# Interface edits in a nanobody against a gamma-butyrobetaine hydroxylase-like protein

The starting design is a 126-residue nanobody (VHH) modelled against a gamma-butyrobetaine hydroxylase-like N-terminal domain-containing protein from Acidithiobacillales. All structures and changes in binding are computed, not measured.

Target sequence: MSDPRTQPLEIRPLMISRVMEVDWADGHTSRLTFEHLRVECPCAECKGHTPDQAQIVTGKEHVSVVEVVPVGHYAVQLHFSDGHNTGIFTWEYLRRLDAE

Starting design: EVQLVESGGGLVQPGGSLRLSCAASGRTSGIQEEAWYRQAPGKGRELVAGITKDGIIAYADSVKGRFTISRDNAKNTLYLQMNSLRPEDTAVYYCAAFWRPLYRPGNLPRILDIYWGQGTLVTVSS

Predicted complex (target, then binder):
Amino acid sequence: MSDPRTQPLEIRPLMISRVMEVDWADGHTSRLTFEHLRVECPCAECKGHTPDQAQIVTGKEHVSVVEVVPVGHYAVQLHFSDGHNTGIFTWEYLRRLDAE
Amino acid sequence: EVQLVESGGGLVQPGGSLRLSCAASGRTSGIQEEAWYRQAPGKGRELVAGITKDGIIAYADSVKGRFTISRDNAKNTLYLQMNSLRPEDTAVYYCAAFWRPLYRPGNLPRILDIYWGQGTLVTVSS
């Protein structure tokens, strides 16, 4: 169950570059922009419960991550500077976003 | 682990100047980046200026040339010198610090914490 590609060691929201870095146990570091994280937020508000409910989120070029809250041992909840905080980003989802 | 206290806000006329201070206390050696954010009524917080532990500085486009961020390491105090103030600079200004814990908590990743001050109000009006 412990796949090193999705086992995070460190998570760094960096305000100057506006990226969240994730160091993984396989030695890779993901760099996910705050904008990409906000646009791809997986919450029901943004993605809905079915594909036809999904929203296209735009206009978030200047958003920041202002808080990172662990959820169990499998995810983080990200709080954004625009007040959006309903998304739960699993380790697997974060790694997948890096491949996009 | 870190407490941040802002000061220096107030009422100022357009074209005037203010200097904001943010005194940090606690385990300040873990601070990696510090910044000033601001929040106008009905808007989200926006980055105004930031400075890394290594001295790399960035400014929002709207404040470049008017605002200067600086840090006094001996006093653990972050400053924002605000010149040529405009009515659109009216906001609550917050100090933020991005702090790196020394150890991983159990089986969780090490996550940089973000500490916020209480905010200081800057009002620019005639």

Residues are numbered sequentially along each chain, not by an antibody scheme, and belong to the binder unless assigned to the target. In CDR3, the backbones of R110 and L112 pair with the target strand carrying L9 and I11. P109 and I111 rest on nearby nonpolar residues, while R100 and R110 form salt bridges with target E10. CDR1 and CDR2 meet target L14, M15 and I16, and framework residues Y37, R45 and W116 reach target S64, S81 and V66, respectively. Each trial edits the current lead, initially this design.

1. The E33F variant's predicted engagement with the target fades. In CDR1, E33 lies against target L14 and M15 and hydrogen-bonds to the M15 backbone. Phenylalanine touches target M15 and I16 but cannot make that bond, which may explain the decline. F98 also loses contact with target P13.

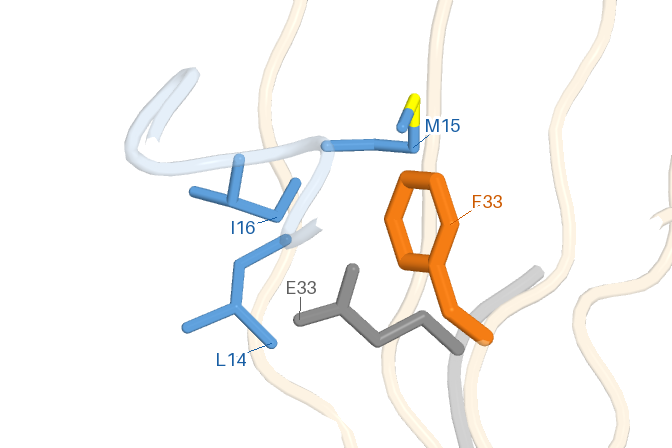
E33F beside target L14, M15 and I16, with the old side chain gray, the new one orange and target residues blue. Only one of the repeated predictions is pictured each time, with dashes for its possible hydrogen bonds; the description keeps to bonds found in a majority of the models.

2. Following N107G/L108G, the binder is expected to hold the target more tightly. In CDR3, N107 has no stable contact and L108 leans on target H73, whereas neither glycine keeps a steady partner. The contacts do not explain the gain, although glycine may let the loop bend more easily. Both edits are carried forward.

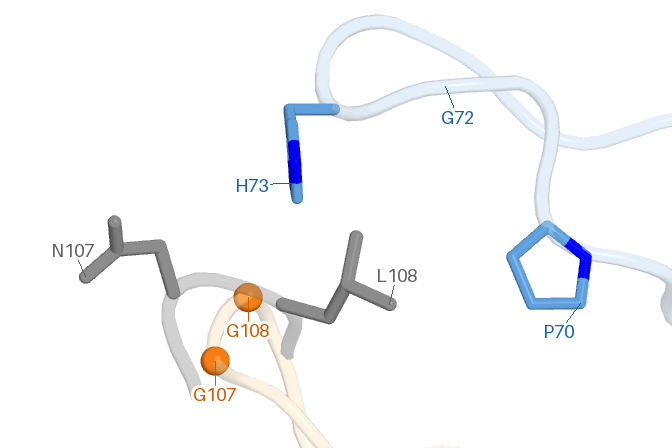
N107G/L108G near target P70, G72 and H73.

3. The I111L change seems to hurt modelled binding. This CDR3 isoleucine sits among target I11, V68 and P70. Leucine trades target V68 for V76, and T52 separates from target I16. Since both side chains are nonpolar and equal in size, the patch probably prefers the branching of isoleucine.

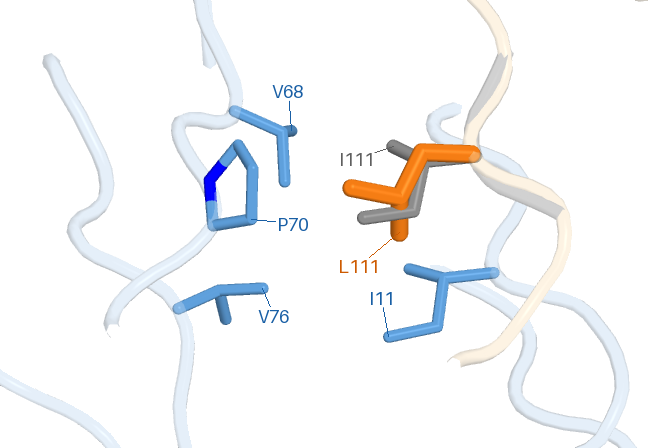
I111L among target I11, V68, P70 and V76.

4. P109K is predicted to be strongly unfavorable for binding. The CDR3 proline nestles against target P8, L9, I11 and W91. The variant cannot be placed reliably, so its contacts are unknown. Plausibly, a flexible, charged side chain is a poor substitute for a compact ring on this nonpolar surface.

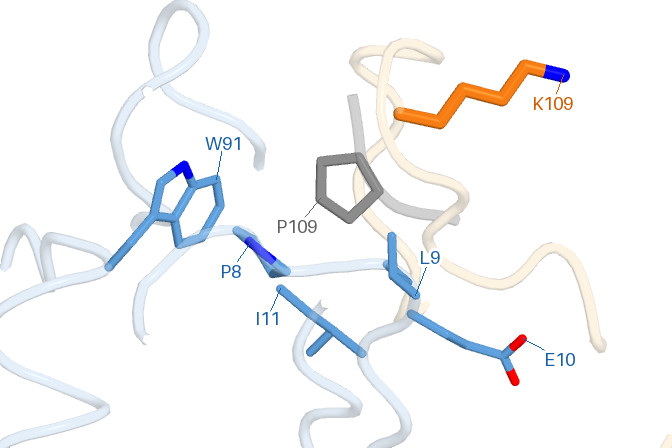
P109K, laid onto the earlier design's pose, with target P8, L9, E10, I11 and W91.

5. Incorporating A58G/L112P leaves computed affinity about the same. In CDR2, glycine retains little of alanine's contact with target I16. In CDR3, L112 touches target E10 and R12 and shares a backbone hydrogen bond with target I11; proline, which lacks an amide hydrogen, instead meets target P13. T52 and I114 lose target I16 and P13, respectively. The new contact may offset these losses, but the edits are not tested apart here, and neither is kept.

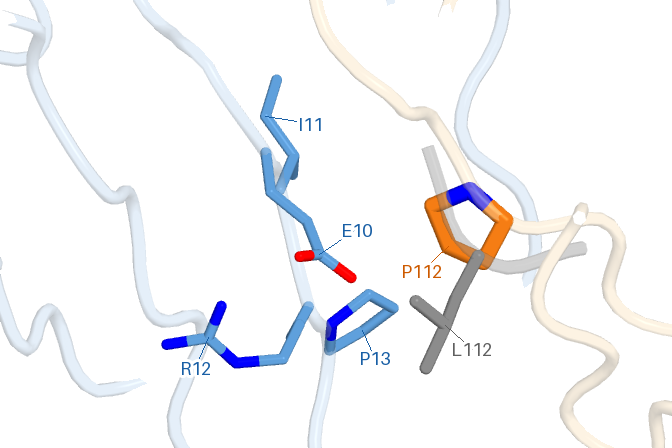
L112P alongside target E10, I11, R12 and P13.

6. The P109L/I114V variant's modelled engagement falls sharply. L109 keeps all of proline's partners and adds target E10, and R104 gains a hydrogen bond to the target L9 backbone. Further along CDR3, I114 spans target P13 and V66, but the shorter valine only grazes V66. Lost rigidity at 109, lost reach at 114, or both may outweigh the added contacts.

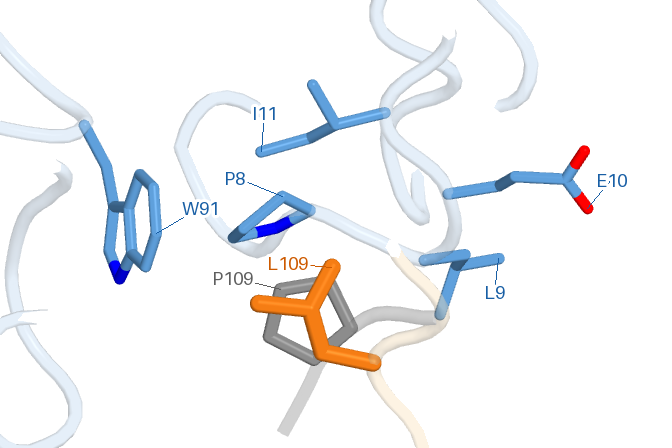
P109L against target P8, L9, E10, I11 and W91.

7. Following D54G, the binder is predicted to bind about as tightly as the current lead. Neither residue at this CDR2 position makes lasting contact with the target, which probably explains why removing the charge matters little. The edit is not retained.

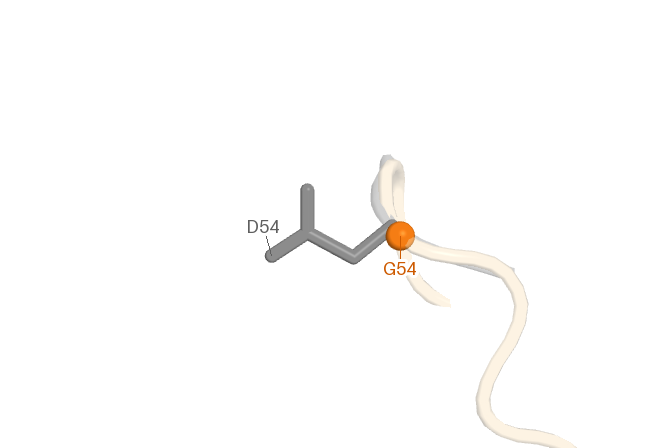
D54G, with no target residue near enough to be drawn.

8. The R100L/L112N change appears to hurt predicted binding. In CDR3, L100 still touches target E10 but cannot form arginine's salt bridge. N112 preserves the backbone bond to target I11 and contact with R12, while exchanging target E10 for P13, which I114 no longer reaches. Both edits alter how target E10 is held, so neither can be blamed alone.

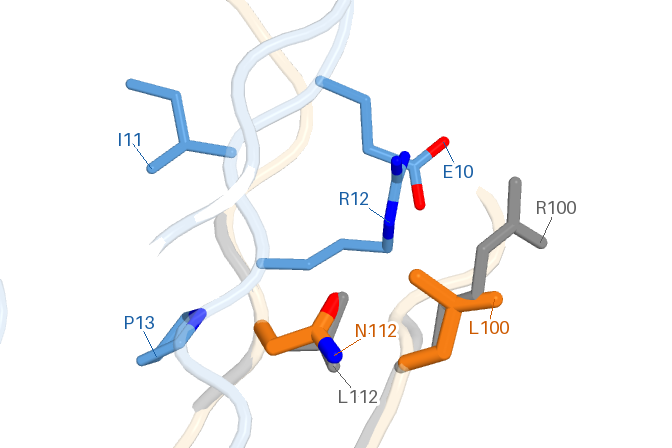
R100L/L112N beside target E10, I11, R12 and P13.

9. R100N is computed to be highly unfavorable for binding. The salt bridge with target E10 disappears, and the short, neutral asparagine finds no steady replacement. New contacts of A96 with target M15 and F98 with target L14 do not compensate. In this lead, position 100 apparently benefits from a side chain that reaches target E10.

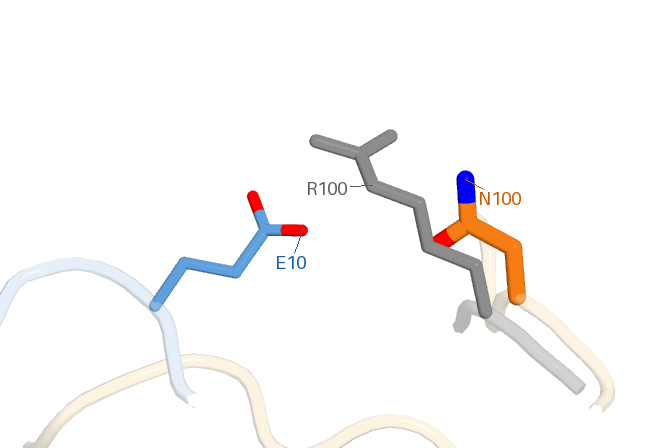
R100N with target E10.

10. Incorporating R104S/R110Y is expected to reduce affinity greatly. In CDR3, serine gives up the faint contact of R104 with target L9. Y110 maintains the backbone bonds to target L9 and I11 and still lies against E10, but without a salt bridge. That lost charge pairing is a likely cause, though the trial does not isolate it.

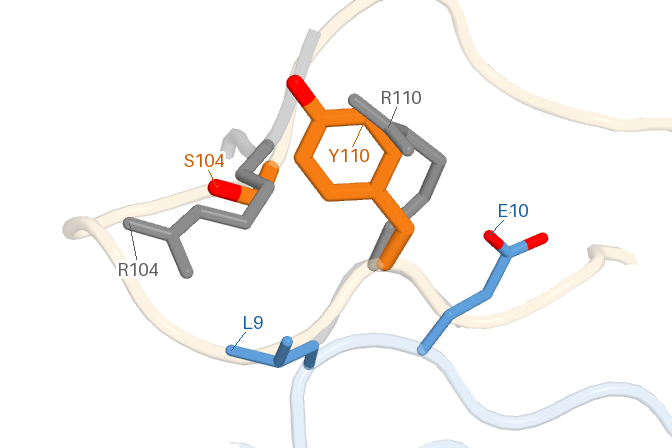
R104S/R110Y near target L9 and E10.

11. The G50I variant's predicted engagement weakens greatly. G50 in CDR2 only brushes target I16, whereas isoleucine presses on both M15 and I16. Meanwhile, E33 loses target L14, and F98 and I114 both lose target P13. Added bulk here may shift the target loop and disturb the neighboring fit.

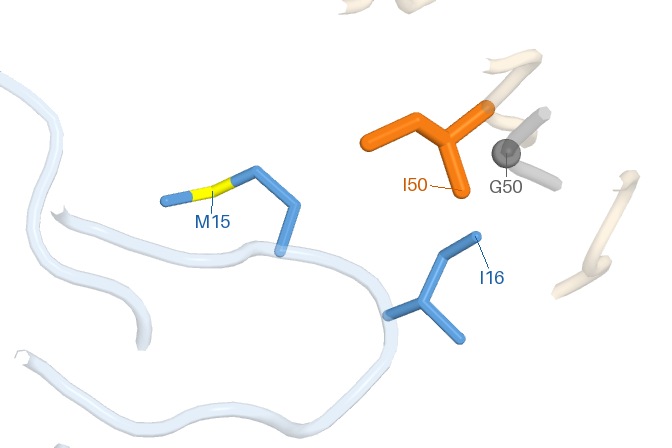
G50I facing target M15 and I16.

12. Following L112Y, the binder is predicted to bind more tightly. Tyrosine preserves the backbone bond to target I11 and lies against target R12 and P13, where leucine meets E10 and R12. Its broad ring may cover this strand better while leaving the backbone pairing intact. L112Y joins the current lead.

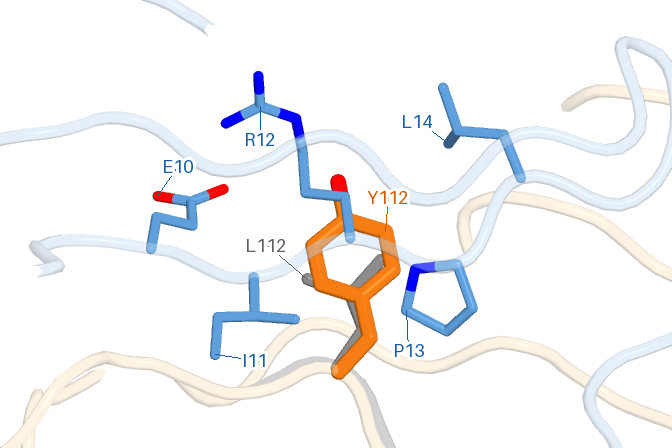
L112Y along target E10, I11, R12, P13 and L14.

13. The G50D change seems to hurt computed binding. Glycine skims target M15 and I16, while aspartate rests directly on I16. I56 gains contact with target I16 and E33 bonds to its backbone, but E33 again loses target L14. Since a nonpolar and a charged replacement both fare worse, limited room is the likeliest shared explanation.

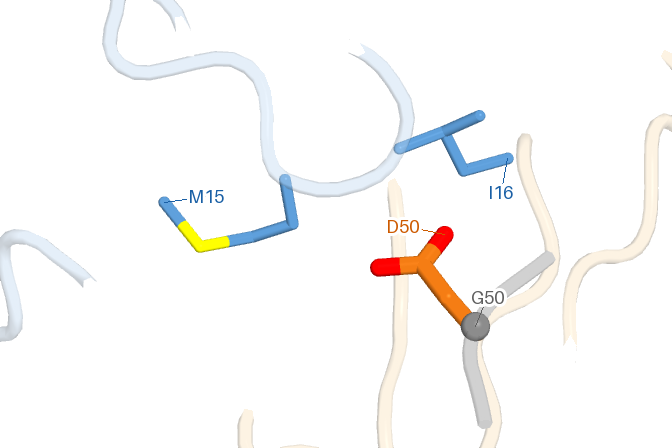
G50D facing target M15 and I16.

14. G108L is roughly neutral for predicted binding. The restored CDR3 leucine contacts target P70 and H73, where glycine has no steady partner, yet brings no clear benefit and is not kept. This suggests that N107G matters more in trial 2, although the lead has since changed at position 112.

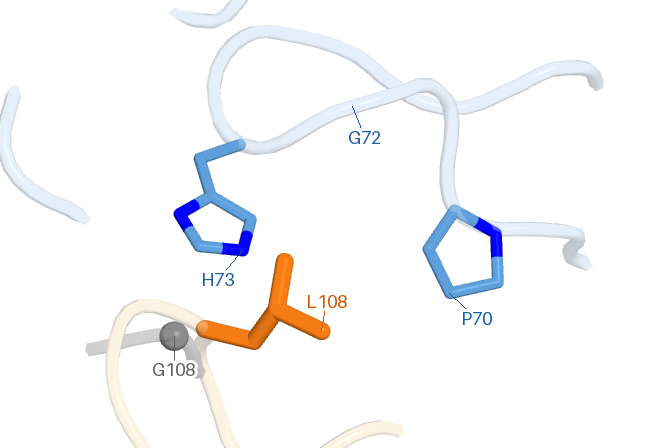
G108L near target P70, G72 and H73.

15. Incorporating F98L boosts modelled affinity. In CDR3, phenylalanine contacts target P13 and M15, while leucine contacts P13 and L14. Y37 and I114 now reach target M15, and E33 gains a hydrogen bond to the target I16 backbone. The smaller residue may let this target loop settle closer, outweighing the loss of Y37's contact with target S64 and R100's salt bridge with target E10. F98L is carried forward.

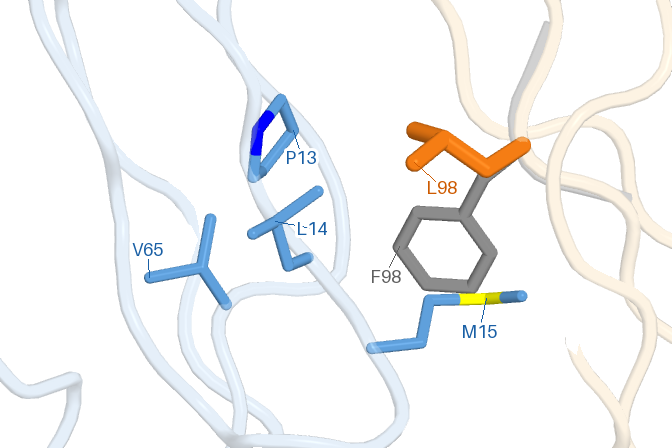
F98L among target P13, L14, M15 and V65.

16. The Y112P variant's engagement is expected to fade. In the current lead, Y112 hydrogen-bonds to target E10, lies against E10 and R12, and pairs with the I11 backbone. Proline touches only target P13. Elsewhere, L47 and P101 gain target R18 and E10, R104 moves from target L9 to P70, and A96 and I114 lose target M15 and P13. Because proline is tolerated in place of leucine alongside A58G, the cost may reflect tyrosine's side-chain contacts more than the backbone bond alone.

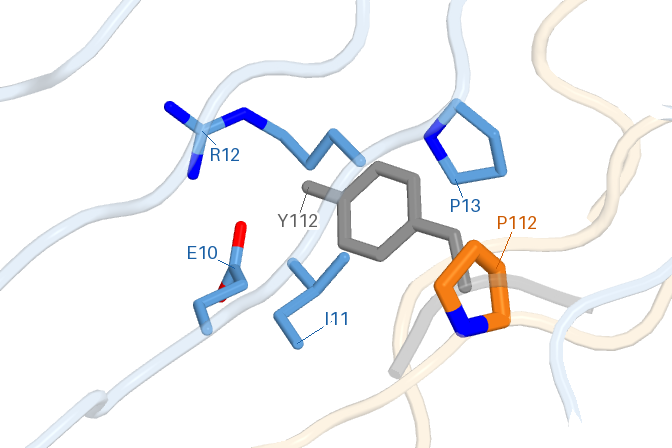
Y112P alongside target E10, I11, R12 and P13.

17. Following I51V, predicted binding is about as tight as that of the current lead. Both residues at this CDR2 position make only glancing contact with target I16, so trimming a methyl group probably changes little. The edit is not adopted.

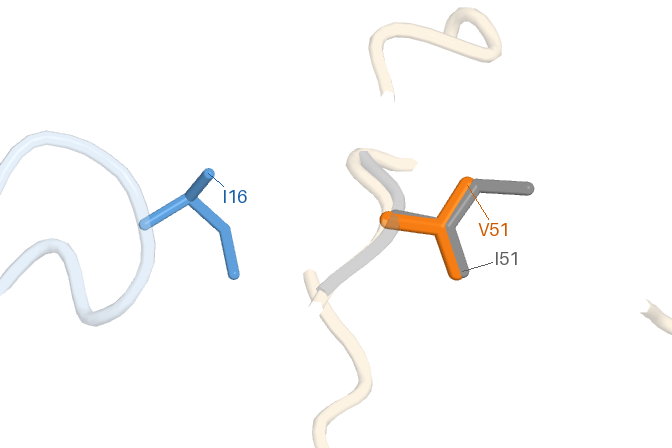
I51V near target I16.

The best design overall carries F98L/N107G/L108G/L112Y. It ranks far above the start in predicted binding, and its interface is modelled with confidence.

Final design: EVQLVESGGGLVQPGGSLRLSCAASGRTSGIQEEAWYRQAPGKGRELVAGITKDGIIAYADSVKGRFTISRDNAKNTLYLQMNSLRPEDTAVYYCAALWRPLYRPGGGPRIYDIYWGQGTLVTVSS

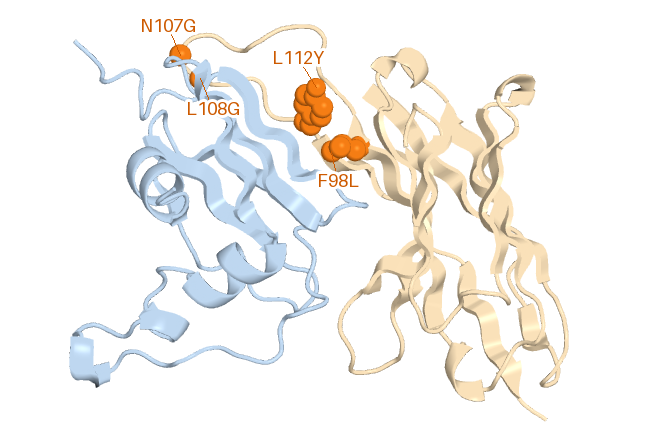
The final complex, with the target pale blue, the binder pale orange and side chains that differ from the start as orange spheres.

Against this target, the predictions favor a CDR3 that pairs its backbone with target L9 and I11 and presents a particular run of side chains: compact proline at 109, positively charged arginine at 110 opposite target E10, branched isoleucine at 111 and aromatic tyrosine at 112. The evidence for R110, and for I114 beside target P13 and V66, comes from paired edits. Glycine is favored just ahead of this run, probably chiefly at 107. Framework R45 and W116 maintain hydrogen bonds to target S81 and V66, though neither is varied.

Around target M15 and I16, the predictions favor a hydrogen-bonding glutamate at 33 and room for the target loop, with glycine at 50 and leucine rather than phenylalanine at 98. They disfavor added bulk at 50, lysine at 109, leucine at 111 and proline in place of Y112. Asparagine at 100 is also disfavored where tested, even though the final design lacks the R100 salt bridge. The changes tried at 51 and 54 matter little, and extra contacts alone, as at 50 and 108, do not ensure tighter predicted binding.